# Side-chain changes in a nanobody against a DinB-like domain-containing protein

The target is a bacterial DinB-like domain-containing protein: MQSIDLIRDNLKKSRDRVLARVEEMREHCTVFPTPKGGSHTLWVLGHLAYIEALVVRQFMMGEPNPLAEWEEVFDGADVSGDISRFPPFEQVLAKCREVRESTVRLLDSLSEDALDRPSAKIPAGFEDTFGTYRLCLQYVADHWYMHRGQLADARRAAGLERIWL

The starting nanobody, numbered sequentially along its chain: EVQLVESGGRLVRTGGSLRLSCAASGDTFSIEKNGWFRQAPGKEREVVAEIIRLFQRTWHADFVKGRFTISRDNAKNTVYLQMNSLKPEDTAVYYCAAILYTSGARQYTHWGQGTQVTVSS

Predicted complex (target, then binder):
């Protein structure tokens, strides 16, 4: 099995598993995990799309971030308070799908050797995280899994799933 | 797990400068935001400055405006607090802290042990 096949599989699995939990929250997507706010499901969905676009299109490929206008809402800003700042769930989901389709098309055009190419435009000091195509693509897969805890917290607050020990 | 260790706290004269360091180790990819906090004797812990790891956007409390600067060296996984024009009121134990992506509450859940800063007249 080539590394690019494993990366493709990891990207698919991480997204499919996390996105299924997000879609279950469709009707509760702005329910805050705590009374003081926090990361609701709609933010998590948009954040995952935003970071994938940032890492793959901008850091890795050197292109303008196609979701640059989402930075203020989805980059990690405080999500407590005004839910009117957020686009509708279906618009955010559609963008997430567009970004992933773009990532998959890019992967399908890459050879195994391309994974070791240096990333075109990364923030200073992030060479160990984003320095190559391999690192960028692996980060995106890992990043989807990193948000499972936030989704679980939002689900509990919405009453959809109990936390069992 | 993420571990945070502060260093650089010491005695300095009023008007002096000091740089605090906070080295992060372990699962540092989980860190979304870093903060510096301080606690003077008999007072509640208060936020001094914050920095978002990926974007390096910063925020500083009004009481340190223009005097303190938070920054981050991503290669070393180290957060700094540059403290200039120090006043006796800045005397406190300084803590670095982190918010991780793993919690929906977005609360500071990881803390260092603290470093003492003492500003003499």
């Amino acid at each position: 099995m080539q590394s690019i096949d494993l990366i493709r599989d990891n990207l698919k699995k991480s997204r499919d598993r996390v996105l299924a939990r997000v879609e279950e929250m469709r009707e509760h997507c702005t329910v805050f995990p705590t009374p003081k706010g926090g990361s609701h499901t709609l933010w998590v969905l948009g954040h995952l799309a935003y970071i994938e676009a940032l890492v793959v299109r901008q850091f890795m490929m050197g292109e303008p971030n196609p979701l640059a206008e989402w930075e203020e809402v989805f980059d990690g800003a405080d999500v407590s308070g005004d839910i009117s700042r957020f686009p509708p769930f279906e618009q955010v989901l559609a963008k997430c799908r567009e970004v992933r389709e773009s990532t998959v098309r890019l992967l399908d055009s890459l050879s195994e050797d391309a994974l070791d190419r240096p990333s075109a435009k990364i923030p200073a000091g992030f060479e160990d995280t984003f320095g190559t195509y391999r690192l960028c693509l692996q980060y995106v897969a890992d990043h989807w899994y990193m948000h499972r805890g936030q989704l679980a917290d939002a689900r509990r607050a919405a009453g959809l799933e109990r936390i069992w020990l | 797990e993420v571990q945070l260790v502060e260093s650089g706290g010491r005695l300095v004269r009023t008007g002096g400068s000091l740089r605090l360091s906070c080295a992060a180790s372990g699962d540092t990819f989980s860190i979304e935001k870093n903060g510096w906090f301080r606690q003077a004797p008999g007072k509640e812990r208060e936020v001094v400055a914050e920095i978002i790891r990926l974007f390096q956007r910063t925020w500083h409390a009004d009481f340190v405006k223009g005097r303190f600067t938070i920054s981050r060296d991503n290669a070393k996984n180290t957060v700094y607090l540059q403290m200039n024009s120090l006043k006796p009121e800045d005397t406190a134990v300084y803590y670095c802290a982190a918010i991780l992506y793993t919690s929906g509450a977005r609360q500071y859940t990881h803390w260092g042990q603290g470093t003492q800063v003492t500003v003499s007249s």

Every structure and outcome here reflects a computed view of the interface, not a laboratory measurement.

1. The first round makes R53->K in the binder's CDR2, and the modelled interface is essentially unchanged. Arginine only grazes target F126, and lysine does the same while keeping the positive charge. Two hydrogen bonds disappear elsewhere, from binder S103 to target Q150 and from binder R106 to target A77, at no evident cost. The start remains the best design so far.

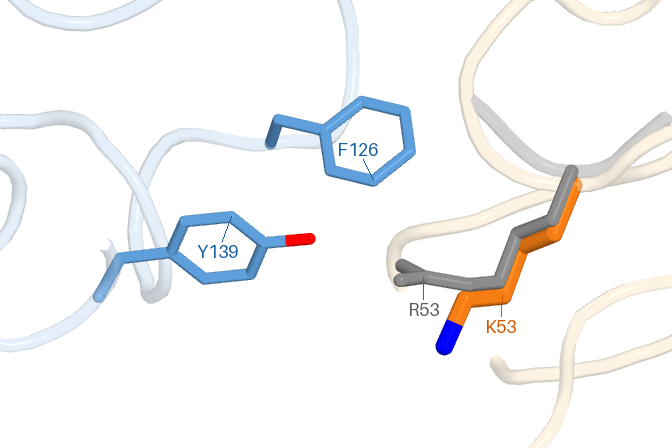
R53->K is shown near target F126 and Y139, with the old side chain gray, the new one orange and target residues blue. The close-ups each come from a single predicted structure, whose polar contacts are dashed; only those that persist from model to model count as bonds in the text.

2. With F55->M + R57->N + R106->Y, the nanobody is predicted to bind much more weakly. In the start, F55 of CDR2 rests against target Y50, I51, L54 and D75, while binder R57 forms salt bridges with target E72 and D75. In CDR3, R106 lies along target G38, S39, G76 and V79 and hydrogen-bonds to the backbone of G76 and A77. The variant cannot be placed reliably, so its contacts are unknown, but removing two arginines beside an acidic surface is a plausible cost.

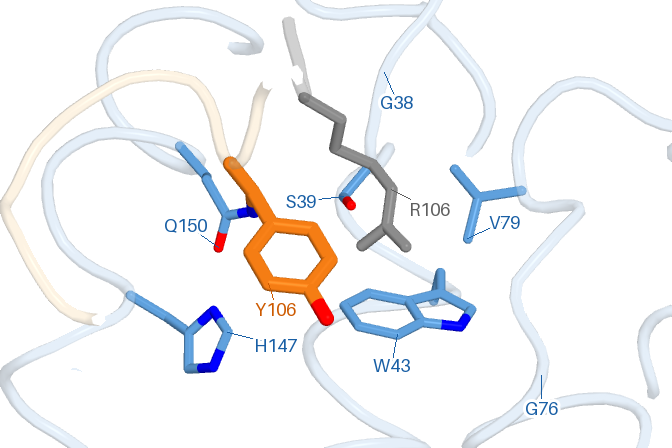
R106->Y is shown with target G38, S39, W43, G76 and V79.

3. The same positions receive F55->M + R57->S + R106->G, and the modelled interface deteriorates. No dependable binding arrangement emerges. Serine cannot replace the salt bridges of binder R57, and glycine has no side chain to lay along the target's loops, though neither loss is tested alone.

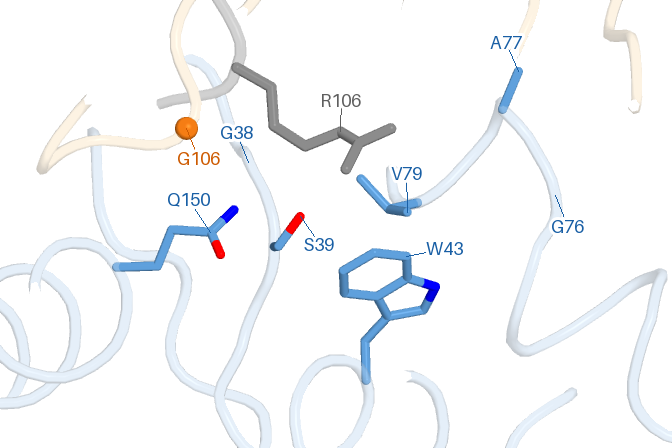
R106->G is shown among target G38, S39, G76, A77 and V79.

4. Next comes F29->M + R106->L, which weakens predicted binding. The original F29, in CDR1, touches target T129, but where the new side chains would sit is uncertain. Leucine keeps some of arginine's nonpolar bulk yet cannot donate side-chain hydrogen bonds to the target backbone, which may contribute to the loss.

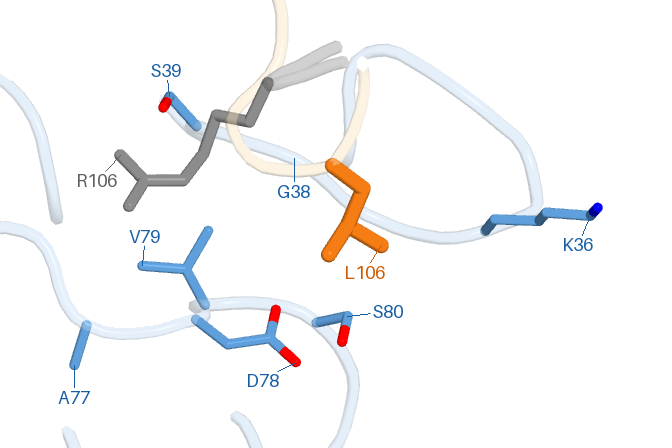
R106->L, overlaid on the earlier design's pose, is shown near target G38, S39, A77 and V79.

5. The single CDR3 change Y101->N leaves predicted binding about where it was. Tyrosine lies against target M146 and H147, and its backbone hydrogen-bonds to target Q150, whereas asparagine only brushes these residues. Binder R57 gains packing against target D75, and binder S103 loses its bond to target Q150. The aromatic ring therefore seems dispensable despite its contacts. The start is still the best design so far.

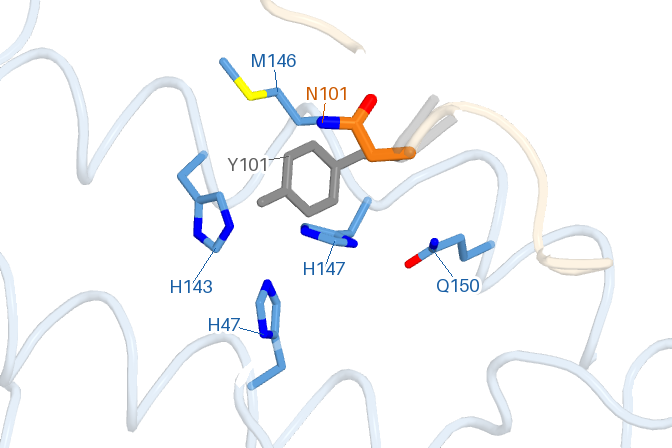
Y101->N is shown beside target M146, H147 and Q150.

6. After R57->Y + Y101->F + S103->G, the modelled interface deteriorates. The nanobody has no well-defined placement. Because binder position 101 has just tolerated a more drastic change, suspicion falls on the other two. Tyrosine at 57 cannot form salt bridges with target E72 and D75, and glycine at 103 may loosen the stretch of backbone that bonds to target Q150.

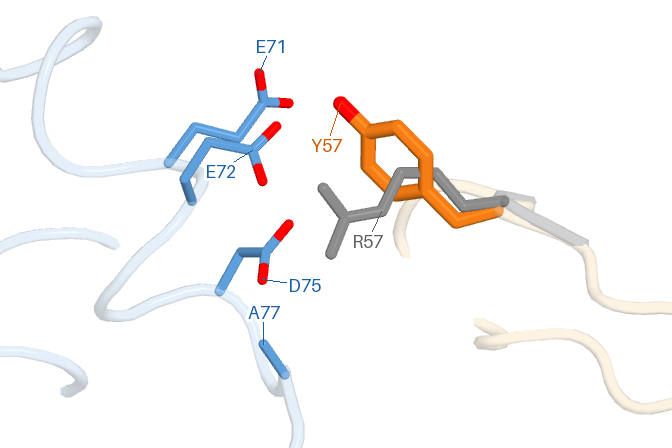
R57->Y, superimposed on the earlier design's pose, is shown with target E71, E72 and D75.

7. Pairing Y101->A + G104->S improves the modelled interface, and this variant becomes the best design so far. Alanine gives up the ring's packing but retains the backbone bond to target Q150. Serine keeps glycine's backbone bond to target S39, hydrogen-bonds to target D153, and adds packing against P33, Q150 and D153. Nearby, binder T102 and A105 settle against target M146 and T34 respectively, although binder R106 loses its bond to target A77. Serine plausibly fills a small polar space, but the smaller residue at 101 may also help the loop settle.

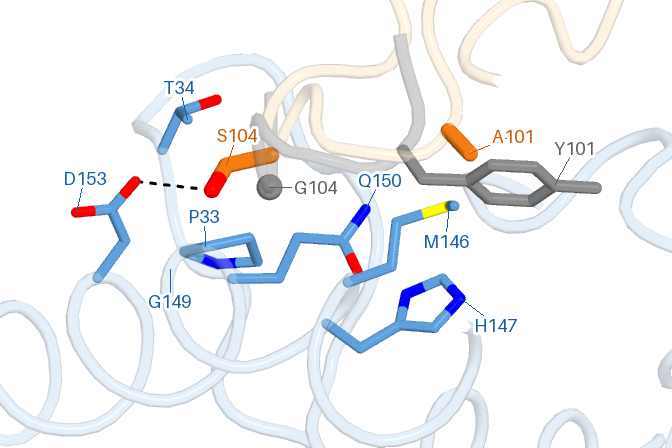
Y101->A + G104->S is shown with target P33, M146, H147, Q150 and D153.

8. Applied to that new design, A101->T + S104->Y + R106->Q makes predicted binding much weaker. There is no trustworthy structure to inspect. Tyrosine is probably too large for serine's place among target P33, Q150 and D153. Glutamine also lacks the charge and reach of binder R106, whose contacts now include target W43.

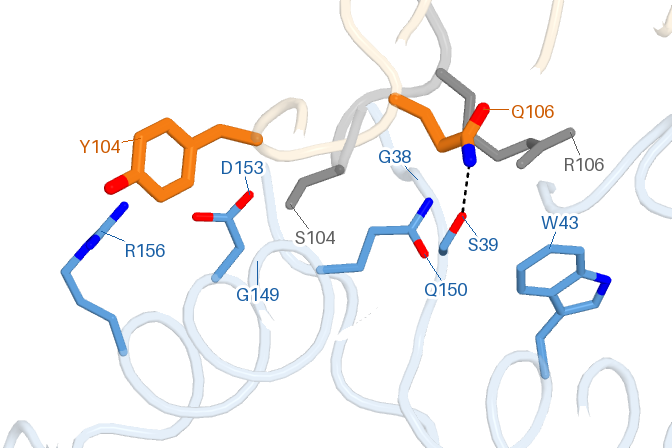
S104->Y + R106->Q is shown with target G38, S39, W43, Q150 and D153.

9. The variant F55->Q + S103->D + A105->S is predicted to bind more tightly, and all three changes are carried forward. Glutamine still touches target L54 but trades the ring's other packing for hydrogen bonds to target Y50, E71 and D75. Binder D103 preserves the backbone bond to target Q150, while S105 makes lighter contact with target T34 than alanine does. The new bonds suggest that this partly acidic patch suits a polar residue at binder position 55, although the round does not isolate that effect.

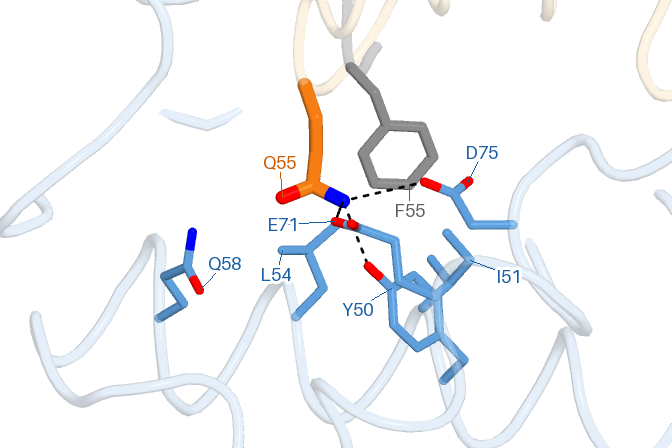
F55->Q is shown among target Y50, I51, L54, E71 and D75.

10. With Q55->T alone, the modelled interface improves greatly, giving a new best design so far. Threonine drops glutamine's bonds to target Y50 and E71 and concentrates on D75, both hydrogen-bonding to it and packing against it. Elsewhere, binder E32 meets target G76, binder K33 forms a salt bridge with target D78, and binder R57 rests against target E72. The shorter side chain may let CDR1 and CDR2 sit closer to the target's acidic loop. A residue can thus make fewer hydrogen bonds itself while the whole interface benefits.

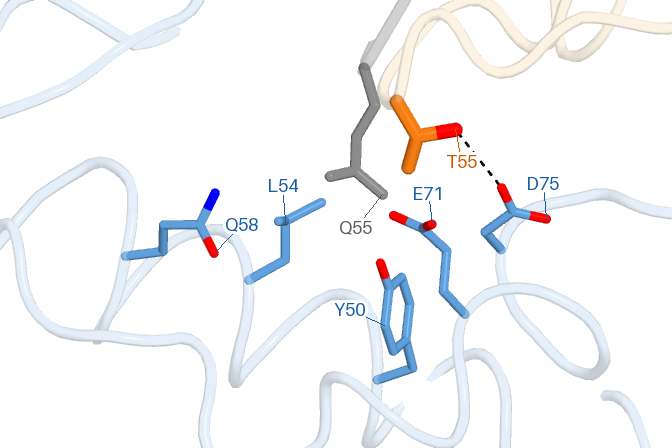
Q55->T is shown with target Y50, L54, E71 and D75.

11. The pair I52->G + T102->Y makes the modelled interface deteriorate sharply. In CDR2, I52 lies against target D75 and G76, whereas glycine holds no lasting contact. Tyrosine at binder position 102, despite its size, only skims target M146 and Q150, where threonine sits against M146. Binder E32 and K33 also lose their hold on the target, as does S105 on target T34. Isoleucine may support the neighbouring contacts, but the tyrosine could share the blame.

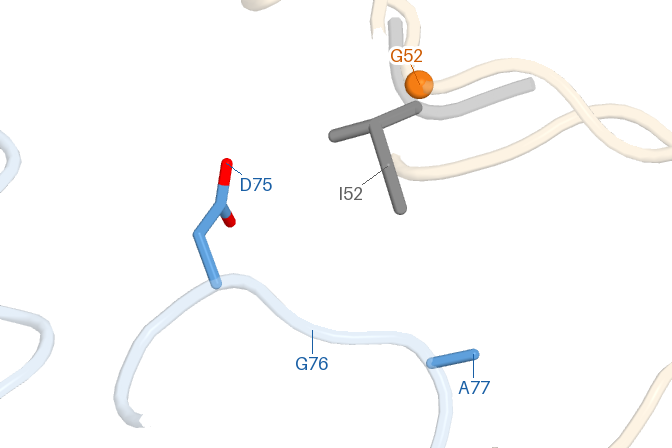
I52->G is shown beside target D75, G76 and A77.

12. For I52->A + L54->Y + S104->Y, predicted binding is far weaker. The variant's position on the target is unresolved. Binder L54 normally occupies a hydrophobic patch formed by target I51, F126 and F130, where tyrosine would add bulk and a hydroxyl group. Trimming binder I52 and crowding position 104 are equally plausible causes.

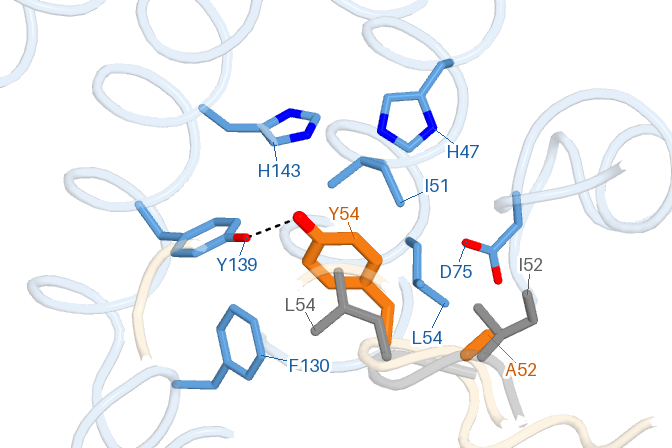
I52->A + L54->Y is shown with target I51, L54, D75, F130 and Y139.

13. Under T55->H + D103->L, the modelled interface deteriorates severely. Histidine hydrogen-bonds to target E71 and D75, and leucine keeps the backbone bond to target Q150, so the local contacts look reasonable. However, binder K33 loses its salt bridge, binder I52 leaves target D75, and binder E32 leaves target G76 and ends up near the like-charged D75. The larger residue at 55 may shift the binder's loops, undoing much of the fit gained in round 10.

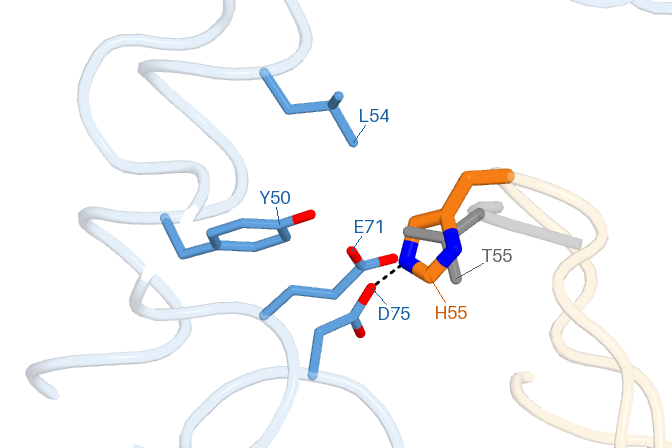
T55->H is shown with target Y50, L54, E71 and D75.

14. The combination T55->Y + A101->T + S105->T is predicted to bind much more weakly. No reliable complex is obtained. Tyrosine is unlikely to reproduce threonine's compact contact with target D75, and the branched threonines may disturb CDR3 near target Q150 and T34. Since the start accommodates phenylalanine at 55, a ring there may not be the whole explanation.

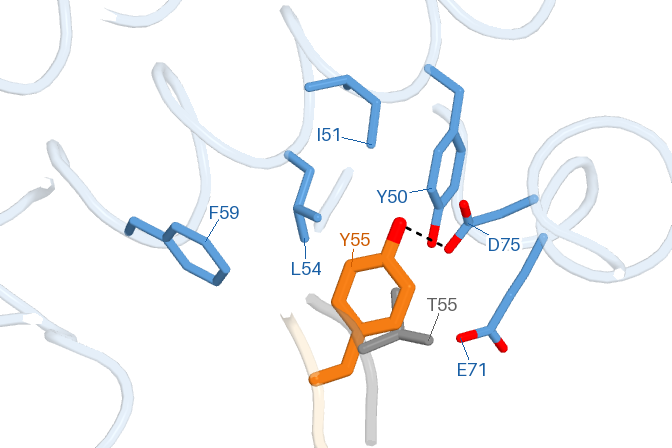
T55->Y is shown among target Y50, I51, L54, F59, E71 and D75.

15. Changing adjacent CDR3 residues with S104->T + S105->K weakens predicted binding. Threonine keeps serine's contacts with target P33, S39, Q150 and D153, and lysine still touches target T34. Binder F29 even gains contact with target T129, and binder E32 a hydrogen bond to target H47. The contacts do not explain this result.

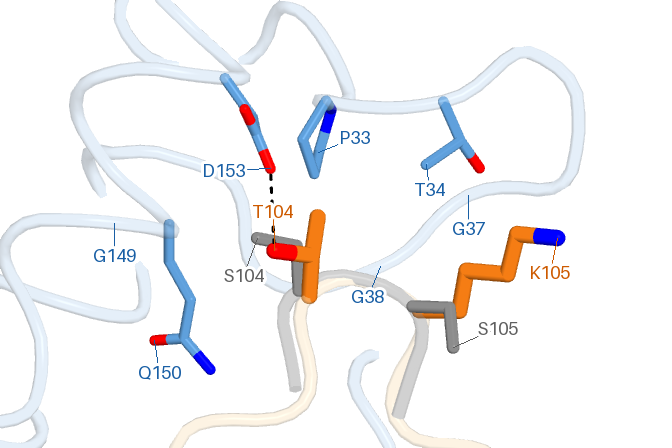
S104->T + S105->K is shown with target P33, T34, Q150 and D153.

16. With I52->H + S104->N, the modelled interface deteriorates greatly. The binding geometry is too uncertain to read. Histidine puts a polar ring where isoleucine meets target D75 and G76, and asparagine may overfill serine's site beside target Q150 and D153.

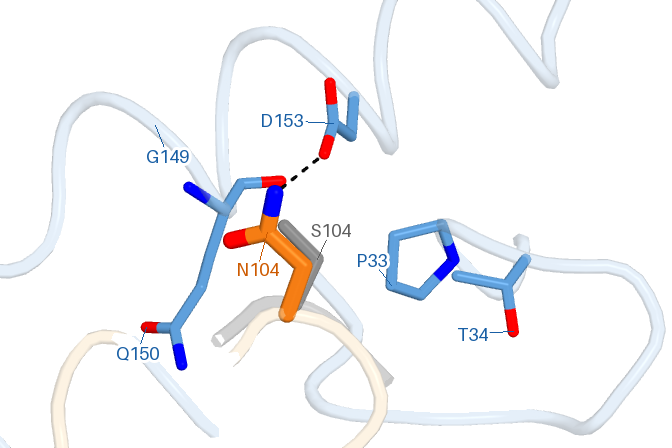
S104->N is shown near target P33, T34, G149, Q150 and D153.

The best design overall comes from round 10. It carries F55->T + Y101->A + S103->D + G104->S + A105->S, has a confidently modelled interface, and is predicted to bind much more tightly than the start.

Its sequence is: EVQLVESGGRLVRTGGSLRLSCAASGDTFSIEKNGWFRQAPGKEREVVAEIIRLTQRTWHADFVKGRFTISRDNAKNTVYLQMNSLKPEDTAVYYCAAILATDSSRQYTHWGQGTQVTVSS

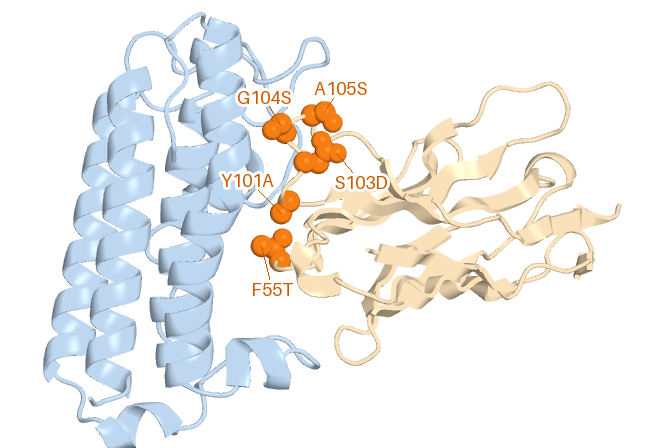
The whole final complex is shown with the target pale blue, the binder pale orange and the side chains that differ from the start as orange spheres.

Around the target's acidic stretch from E71 to D78, the predictions favor a short polar residue flanked by positive charges. Threonine at binder position 55, bonded to target D75, has the clearest support because its advantage over glutamine is tested alone. Binder R57 and K33 supply salt bridges to target D75 and D78, and binder I52 adds aliphatic packing. Beside them, binder L54 covers the target's hydrophobic I51, F126 and F130, while framework N74 and A75 bond to the target backbone at A124 and G125.

In CDR3, the predictions favor a small serine at 104, beside target Q150 and D153, and a long arginine at 106 that reaches the backbone of target G76 and A77. Binder positions 101 and 103 hold target Q150 through their backbones, and 101 needs no ring.

The predictions disfavor replacing binder R57, R106 or I52, enlarging 104 beyond serine, and putting rings in place of L54, T55 or T102. Those cautions come from combined changes, so each is less certain than the preference for threonine at 55.